A binder for this site on small ribosomal subunit protein bS20, from an Elusimicrobiota bacterium, faces a mixed chemical problem. The helices are rich in lysine and arginine, yet aromatic and aliphatic side chains lie among those charges, and covering the greasy patches risks stripping water from the charged groups beside them.

Target sequence: MAKIKKTGRHTGAIKTARQALKRRRQNYFKKEQIKAIFKTAVGASTAKDKPKIITSLSEFSSKIDKAVKTGLLHWRTAARRKSYLARMANGTGAAPKAGSGASPKISS

Starting nanobody: QVQLVETGGGLVQPGGSLRLSCTASGFTFKDYGMTWYRQAPGKQRELVAVIDDEFDVINYTDSVRGRFTISRDNTKNMVYLQMNSLKPEDTAVYYCNVEGNDSWGQGTQVTVSS

Residues are numbered sequentially along each chain, not by an antibody scheme. All the structures and binding effects here were computed rather than measured, so they may be mistaken.

In the starting model, the binder's CDR2 laid V50, F55 and V57 over the target patch around F38, V42 and M88. The binder's acidic D52, E54, E99 and D102 paired with the target's arginine cluster, R80, R81 and R87. The framework also took part, reaching target K48 and the loop from G91 to G93.

The first step, G33V in CDR1, gave a poorer predicted binder than the starting design. The glycine had only grazed target R81 and Y84, and with valine the complex could not be placed reliably. Glycine may have been useful for its small size or its backbone freedom, both of which a branched side chain takes away.

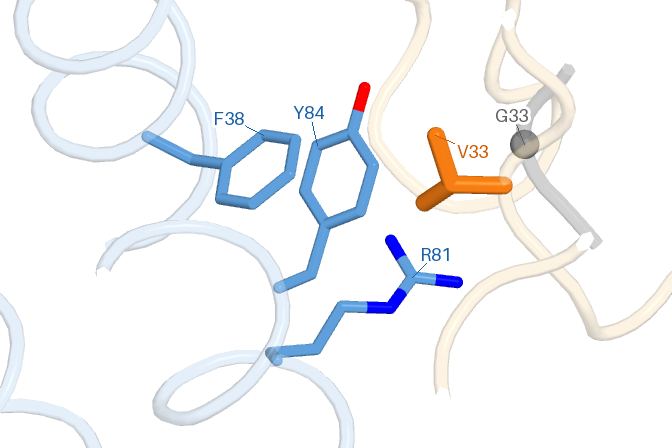
The binder's G33V change is shown with target F38, R81 and Y84, with the old side chain in gray, the new one in orange and target residues in blue. The close-ups each come from a single predicted structure, whose polar contacts are dashed; only those that persist from model to model count as bonds in the text.

D102W, in CDR3, was predicted to weaken binding greatly. The aspartate had formed a salt bridge with target R87, whereas the tryptophan variant had no trustworthy binding arrangement. A bulky neutral ring cannot supply a countercharge for arginine, so the lost ion pair, the added bulk or both were probably responsible.

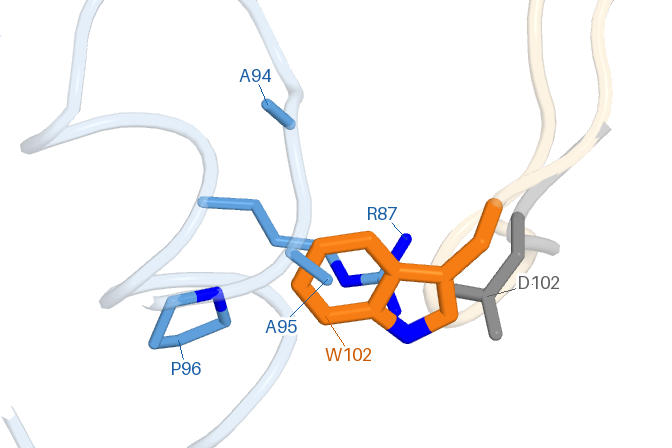
D102W is shown with target R87, A94, A95 and P96, with the variant laid onto the earlier design's pose.

With F55I in CDR2, the nanobody became a much poorer predicted binder. The phenylalanine had rested against target I34, K35, F38, F60 and R81, and no dependable pose emerged with isoleucine. Since both residues are hydrophobic, the patch seemed to need something more specific, perhaps the reach and flat face of an aromatic ring.

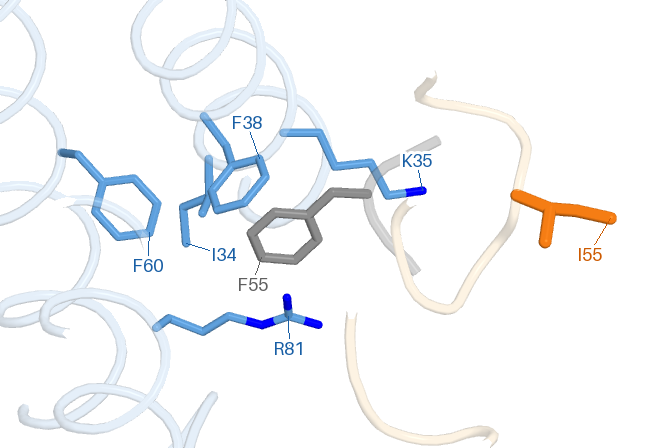
F55I is overlaid on the earlier design's pose, beside target I34, K35, F38, F60 and R81.

Next door in CDR2, D56G was predicted to strengthen binding. The aspartate had made only glancing contact with target K35 and K39, without a salt bridge, and the glycine just brushed K39. These contacts did not explain the gain, though glycine may have eased the turn between binder F55 and V57. The change was carried forward in the best design so far.

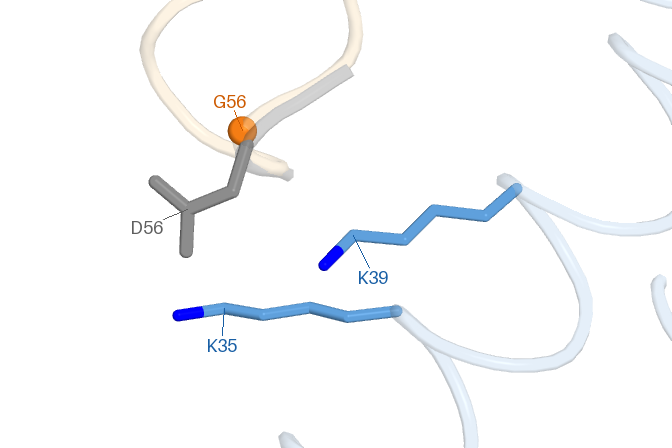
D56G is shown with target K35 and K39.

The CDR3 change N101S made a poorer predicted binder than the D56G design. Asparagine and serine both hydrogen-bonded to target R87 through the backbone, so the contacts offered no clear reason for the loss. The asparagine stayed.

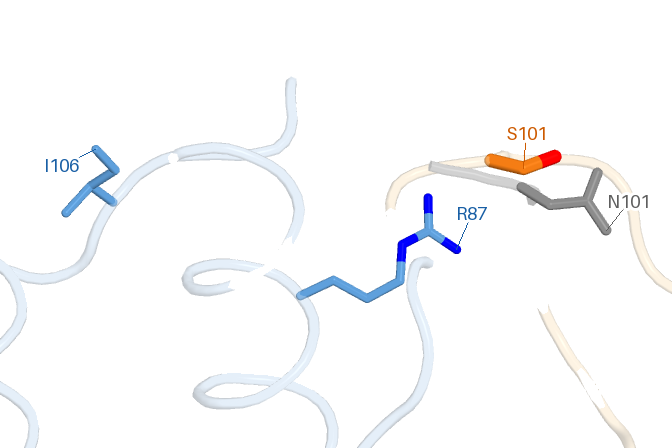
N101S is shown with target R87 and I106.

A large weakening of binding was predicted for V50M in CDR2. The valine had sat against target V42 and M88, while the methionine variant could not be positioned with confidence. Methionine is also nonpolar, but it is longer and more flexible, and it may have overfilled a space that suited the compact valine.

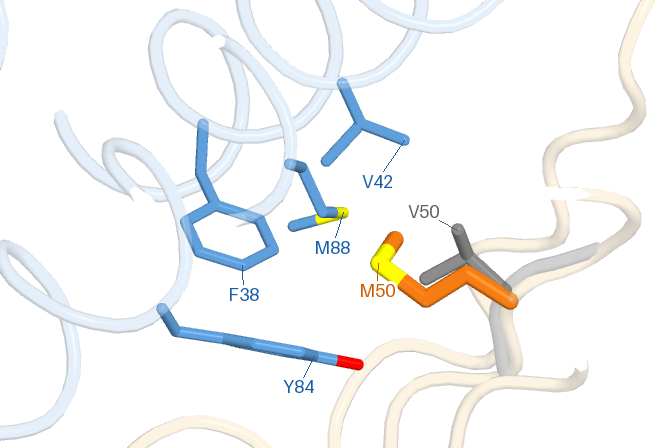
V50M is laid onto the earlier design's pose, with target F38, V42, Y84 and M88.

E99L, in CDR3, produced a far poorer predicted binder. The glutamate had lain against target R80, R81 and Y84 and formed salt bridges with the arginines. With leucine, the modelled complex was too uncertain to read. Leucine is of broadly similar size but uncharged, which suggested that these arginines needed a negative partner.

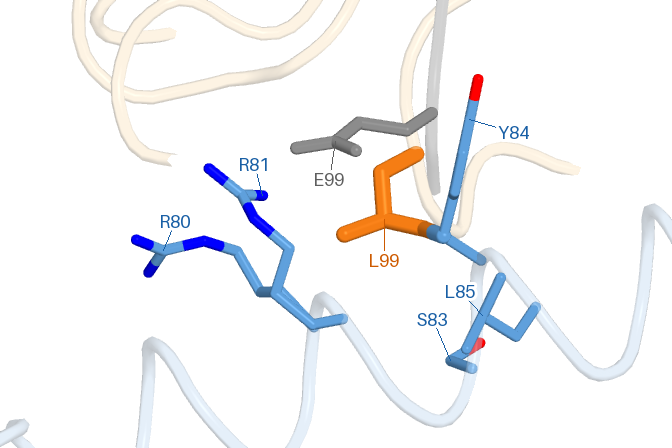
E99L is shown among target R80, R81, S83, Y84 and L85.

The next step, N101L, was predicted to weaken binding. The backbone hydrogen bond from this CDR3 position to target R87 survived, and binder N97 even gained a hydrogen bond to the same arginine. As with serine, the contacts left the loss unexplained, and an added bond did not guarantee a better design.

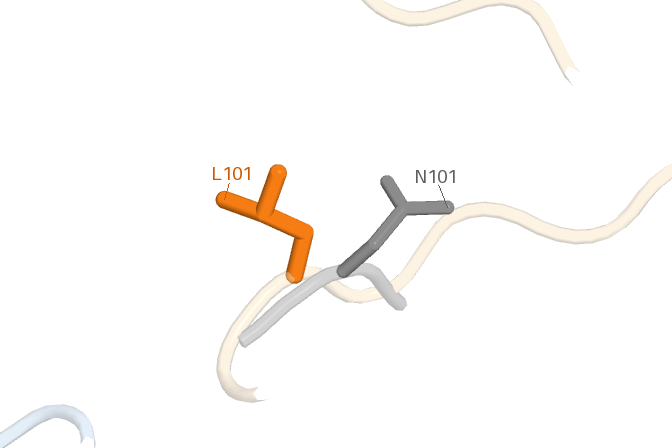
N101L is shown with the old binder laid onto the new pose and no target residue close enough to draw.

E99W yielded a poorer predicted binder than the best design so far. Tryptophan kept the glutamate's packing against target R80, R81 and Y84 but gave up the salt bridges. Elsewhere, binder M34 lost its backbone hydrogen bond to target Y84, and binder F55 came away from target I34. The penalty was smaller than with leucine, possibly because an aromatic ring can interact with arginine and partly make up for the missing charge.

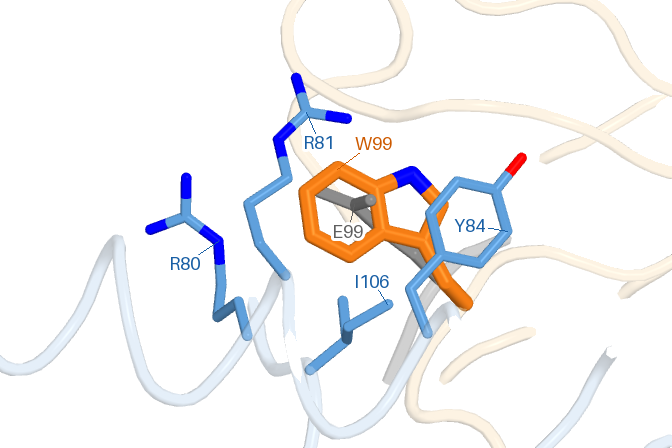
E99W is shown with target R80, R81, Y84 and I106.

I51D, in CDR2, yielded a better predicted binder. Both the isoleucine and the aspartate made only marginal contact with target Y84, and binder E54 lost its salt bridge to target R81. Nothing in those contacts accounted for the gain. One possibility was that extra negative charge suited this basic target at a distance, and another was a shift in the loop's shape. I51D joined D56G in the best design so far.

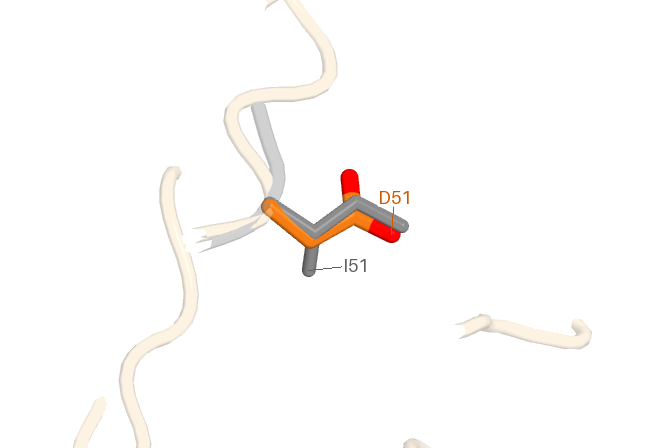
I51D is shown with no target residue near enough to draw.

On that background, E99D left predicted binding about the same. Like the glutamate, the aspartate lay against target R80 and Y84 and formed salt bridges with R80 and R81. Binder E54 regained its bridge to target R81, while binder T35 lost contact with target M88. Taken with the leucine and tryptophan results, this suggested that charge mattered more than exact length at position 99. The glutamate was retained.

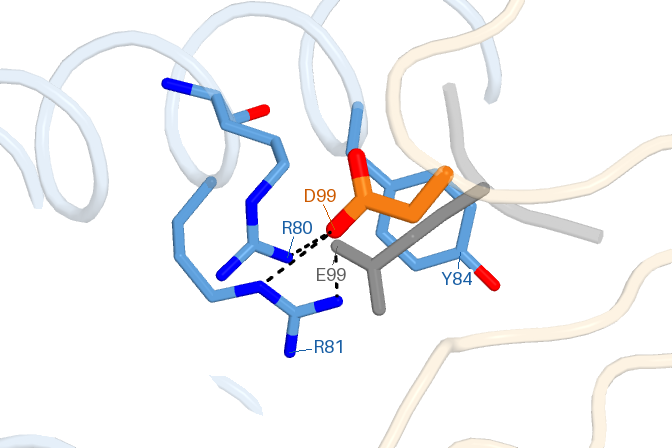
E99D is shown with target R80, R81 and Y84.

The CDR2 change D52M was predicted to weaken binding sharply. In the best design so far, the aspartate touched target F38 and paired with target R81, but the methionine variant gave no reliable pose. Methionine could in principle pack against an aromatic ring, yet that apparently could not make up for removing a short, charged partner of the arginine.

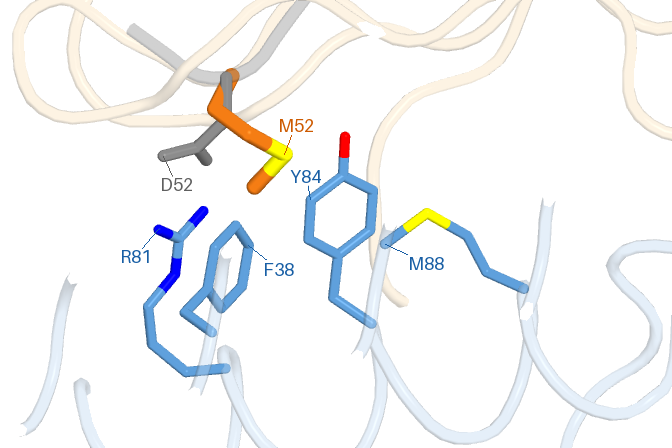
D52M is overlaid on the earlier design's pose, with target F38, R81, Y84 and M88.

N101P resulted in a poorer predicted binder. The backbone hydrogen bond to target R87 persisted, binder V98 and G100 added backbone bonds to that arginine, and binder D102 came to rest on target A95. Again the contacts did not explain the outcome. With serine, leucine and proline all falling short, asparagine may have helped CDR3 hold a favorable shape.

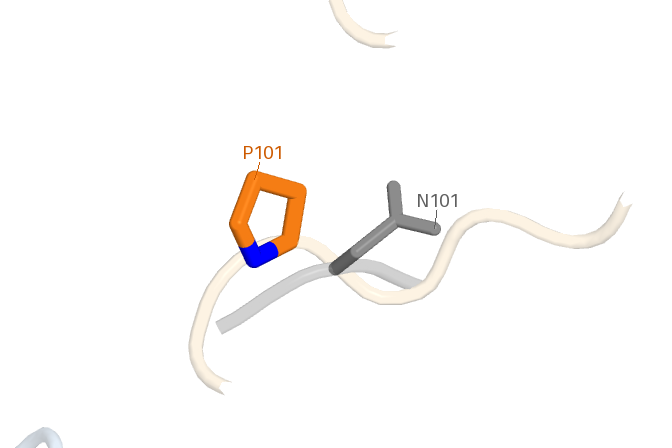
N101P is shown with the old binder laid onto the new pose and no target residue within drawing range.

E54W, in CDR2, was predicted to strengthen binding. The glutamate had been leaning on target R81 without a salt bridge, and tryptophan kept that contact while extending to target L73 and T77. Binder E99 also gained packing against target R81, whereas binder F55 lost it and binder T35 no longer packed against target Y84 and M88. The likely benefit was a broad ring covering additional nonpolar surface, with no ion pair sacrificed. E54W was kept alongside I51D/D56G.

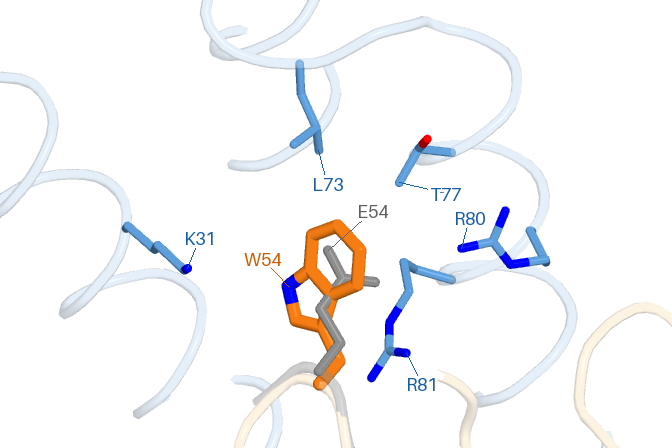
E54W is shown with target K31, L73, T77, R80 and R81.

Back in CDR1, G33E made a much poorer predicted binder. The glycine still only skimmed target R81 and Y84, and no convincing arrangement was found with glutamate. A nearby arginine was evidently not enough to make an acid welcome. Since valine had also done poorly, the simplest inference was that this position had little tolerance for a side chain.

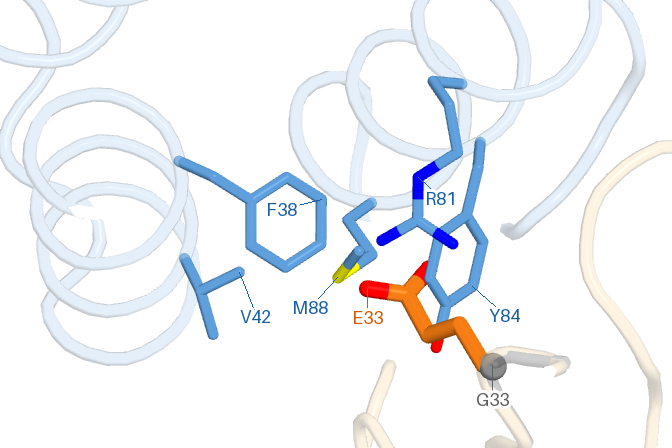
G33E is laid onto the earlier design's pose, with target F38, V42, R81, Y84 and M88.

For W54S in CDR2, the prediction was weaker binding. Where tryptophan had covered target L73, T77 and R81, serine scarcely reached target K35 and R81. Binder T35 regained packing against target Y84 and binder F55 against target R81, while binder E99 lost its packing on that arginine. This supported the idea that tryptophan had helped through its own bulk, beyond merely displacing the glutamate.

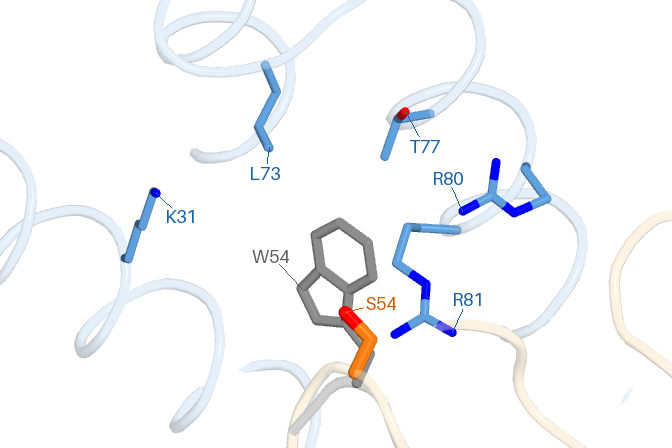
W54S is shown with target K31, L73, T77, R80 and R81.

The best design overall carried I51D/E54W/D56G, all in CDR2. It was a far better predicted binder than the starting nanobody, and its interface was modelled with confidence.

Final sequence: QVQLVETGGGLVQPGGSLRLSCTASGFTFKDYGMTWYRQAPGKQRELVAVDDDWFGVINYTDSVRGRFTISRDNTKNMVYLQMNSLKPEDTAVYYCNVEGNDSWGQGTQVTVSS

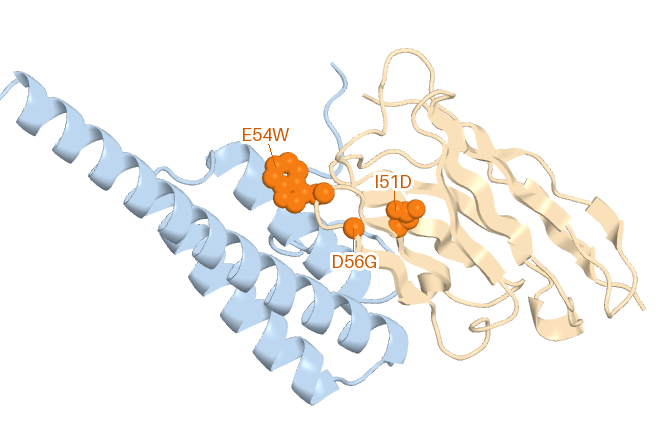
The whole final complex is shown with the target in pale blue, the binder in pale orange and the side chains that differ from the start as orange spheres.

For this target, the predictions favored acids placed directly against the arginines: binder D52 with target R81, glutamate or aspartate at binder position 99 with target R80 and R81, and binder D102 with target R87. Around them, they favored nonpolar side chains of particular shapes: a compact V50 on target V42 and M88, an aromatic F55 on the target helix from K31 to F38, and a large W54 reaching target L73 and T77. Binder D51, G56 and N101 were also preferred, for reasons the contacts did not settle. Binder Y32, M34 and V57 and the framework's Y37, E46 and L47 contributed contacts too, but were never varied.

The predictions argued against adding a side chain at binder G33, replacing the acids at 52, 99 or 102 with hydrophobic residues, shrinking W54, or treating hydrophobic residues as interchangeable at 50 and 55.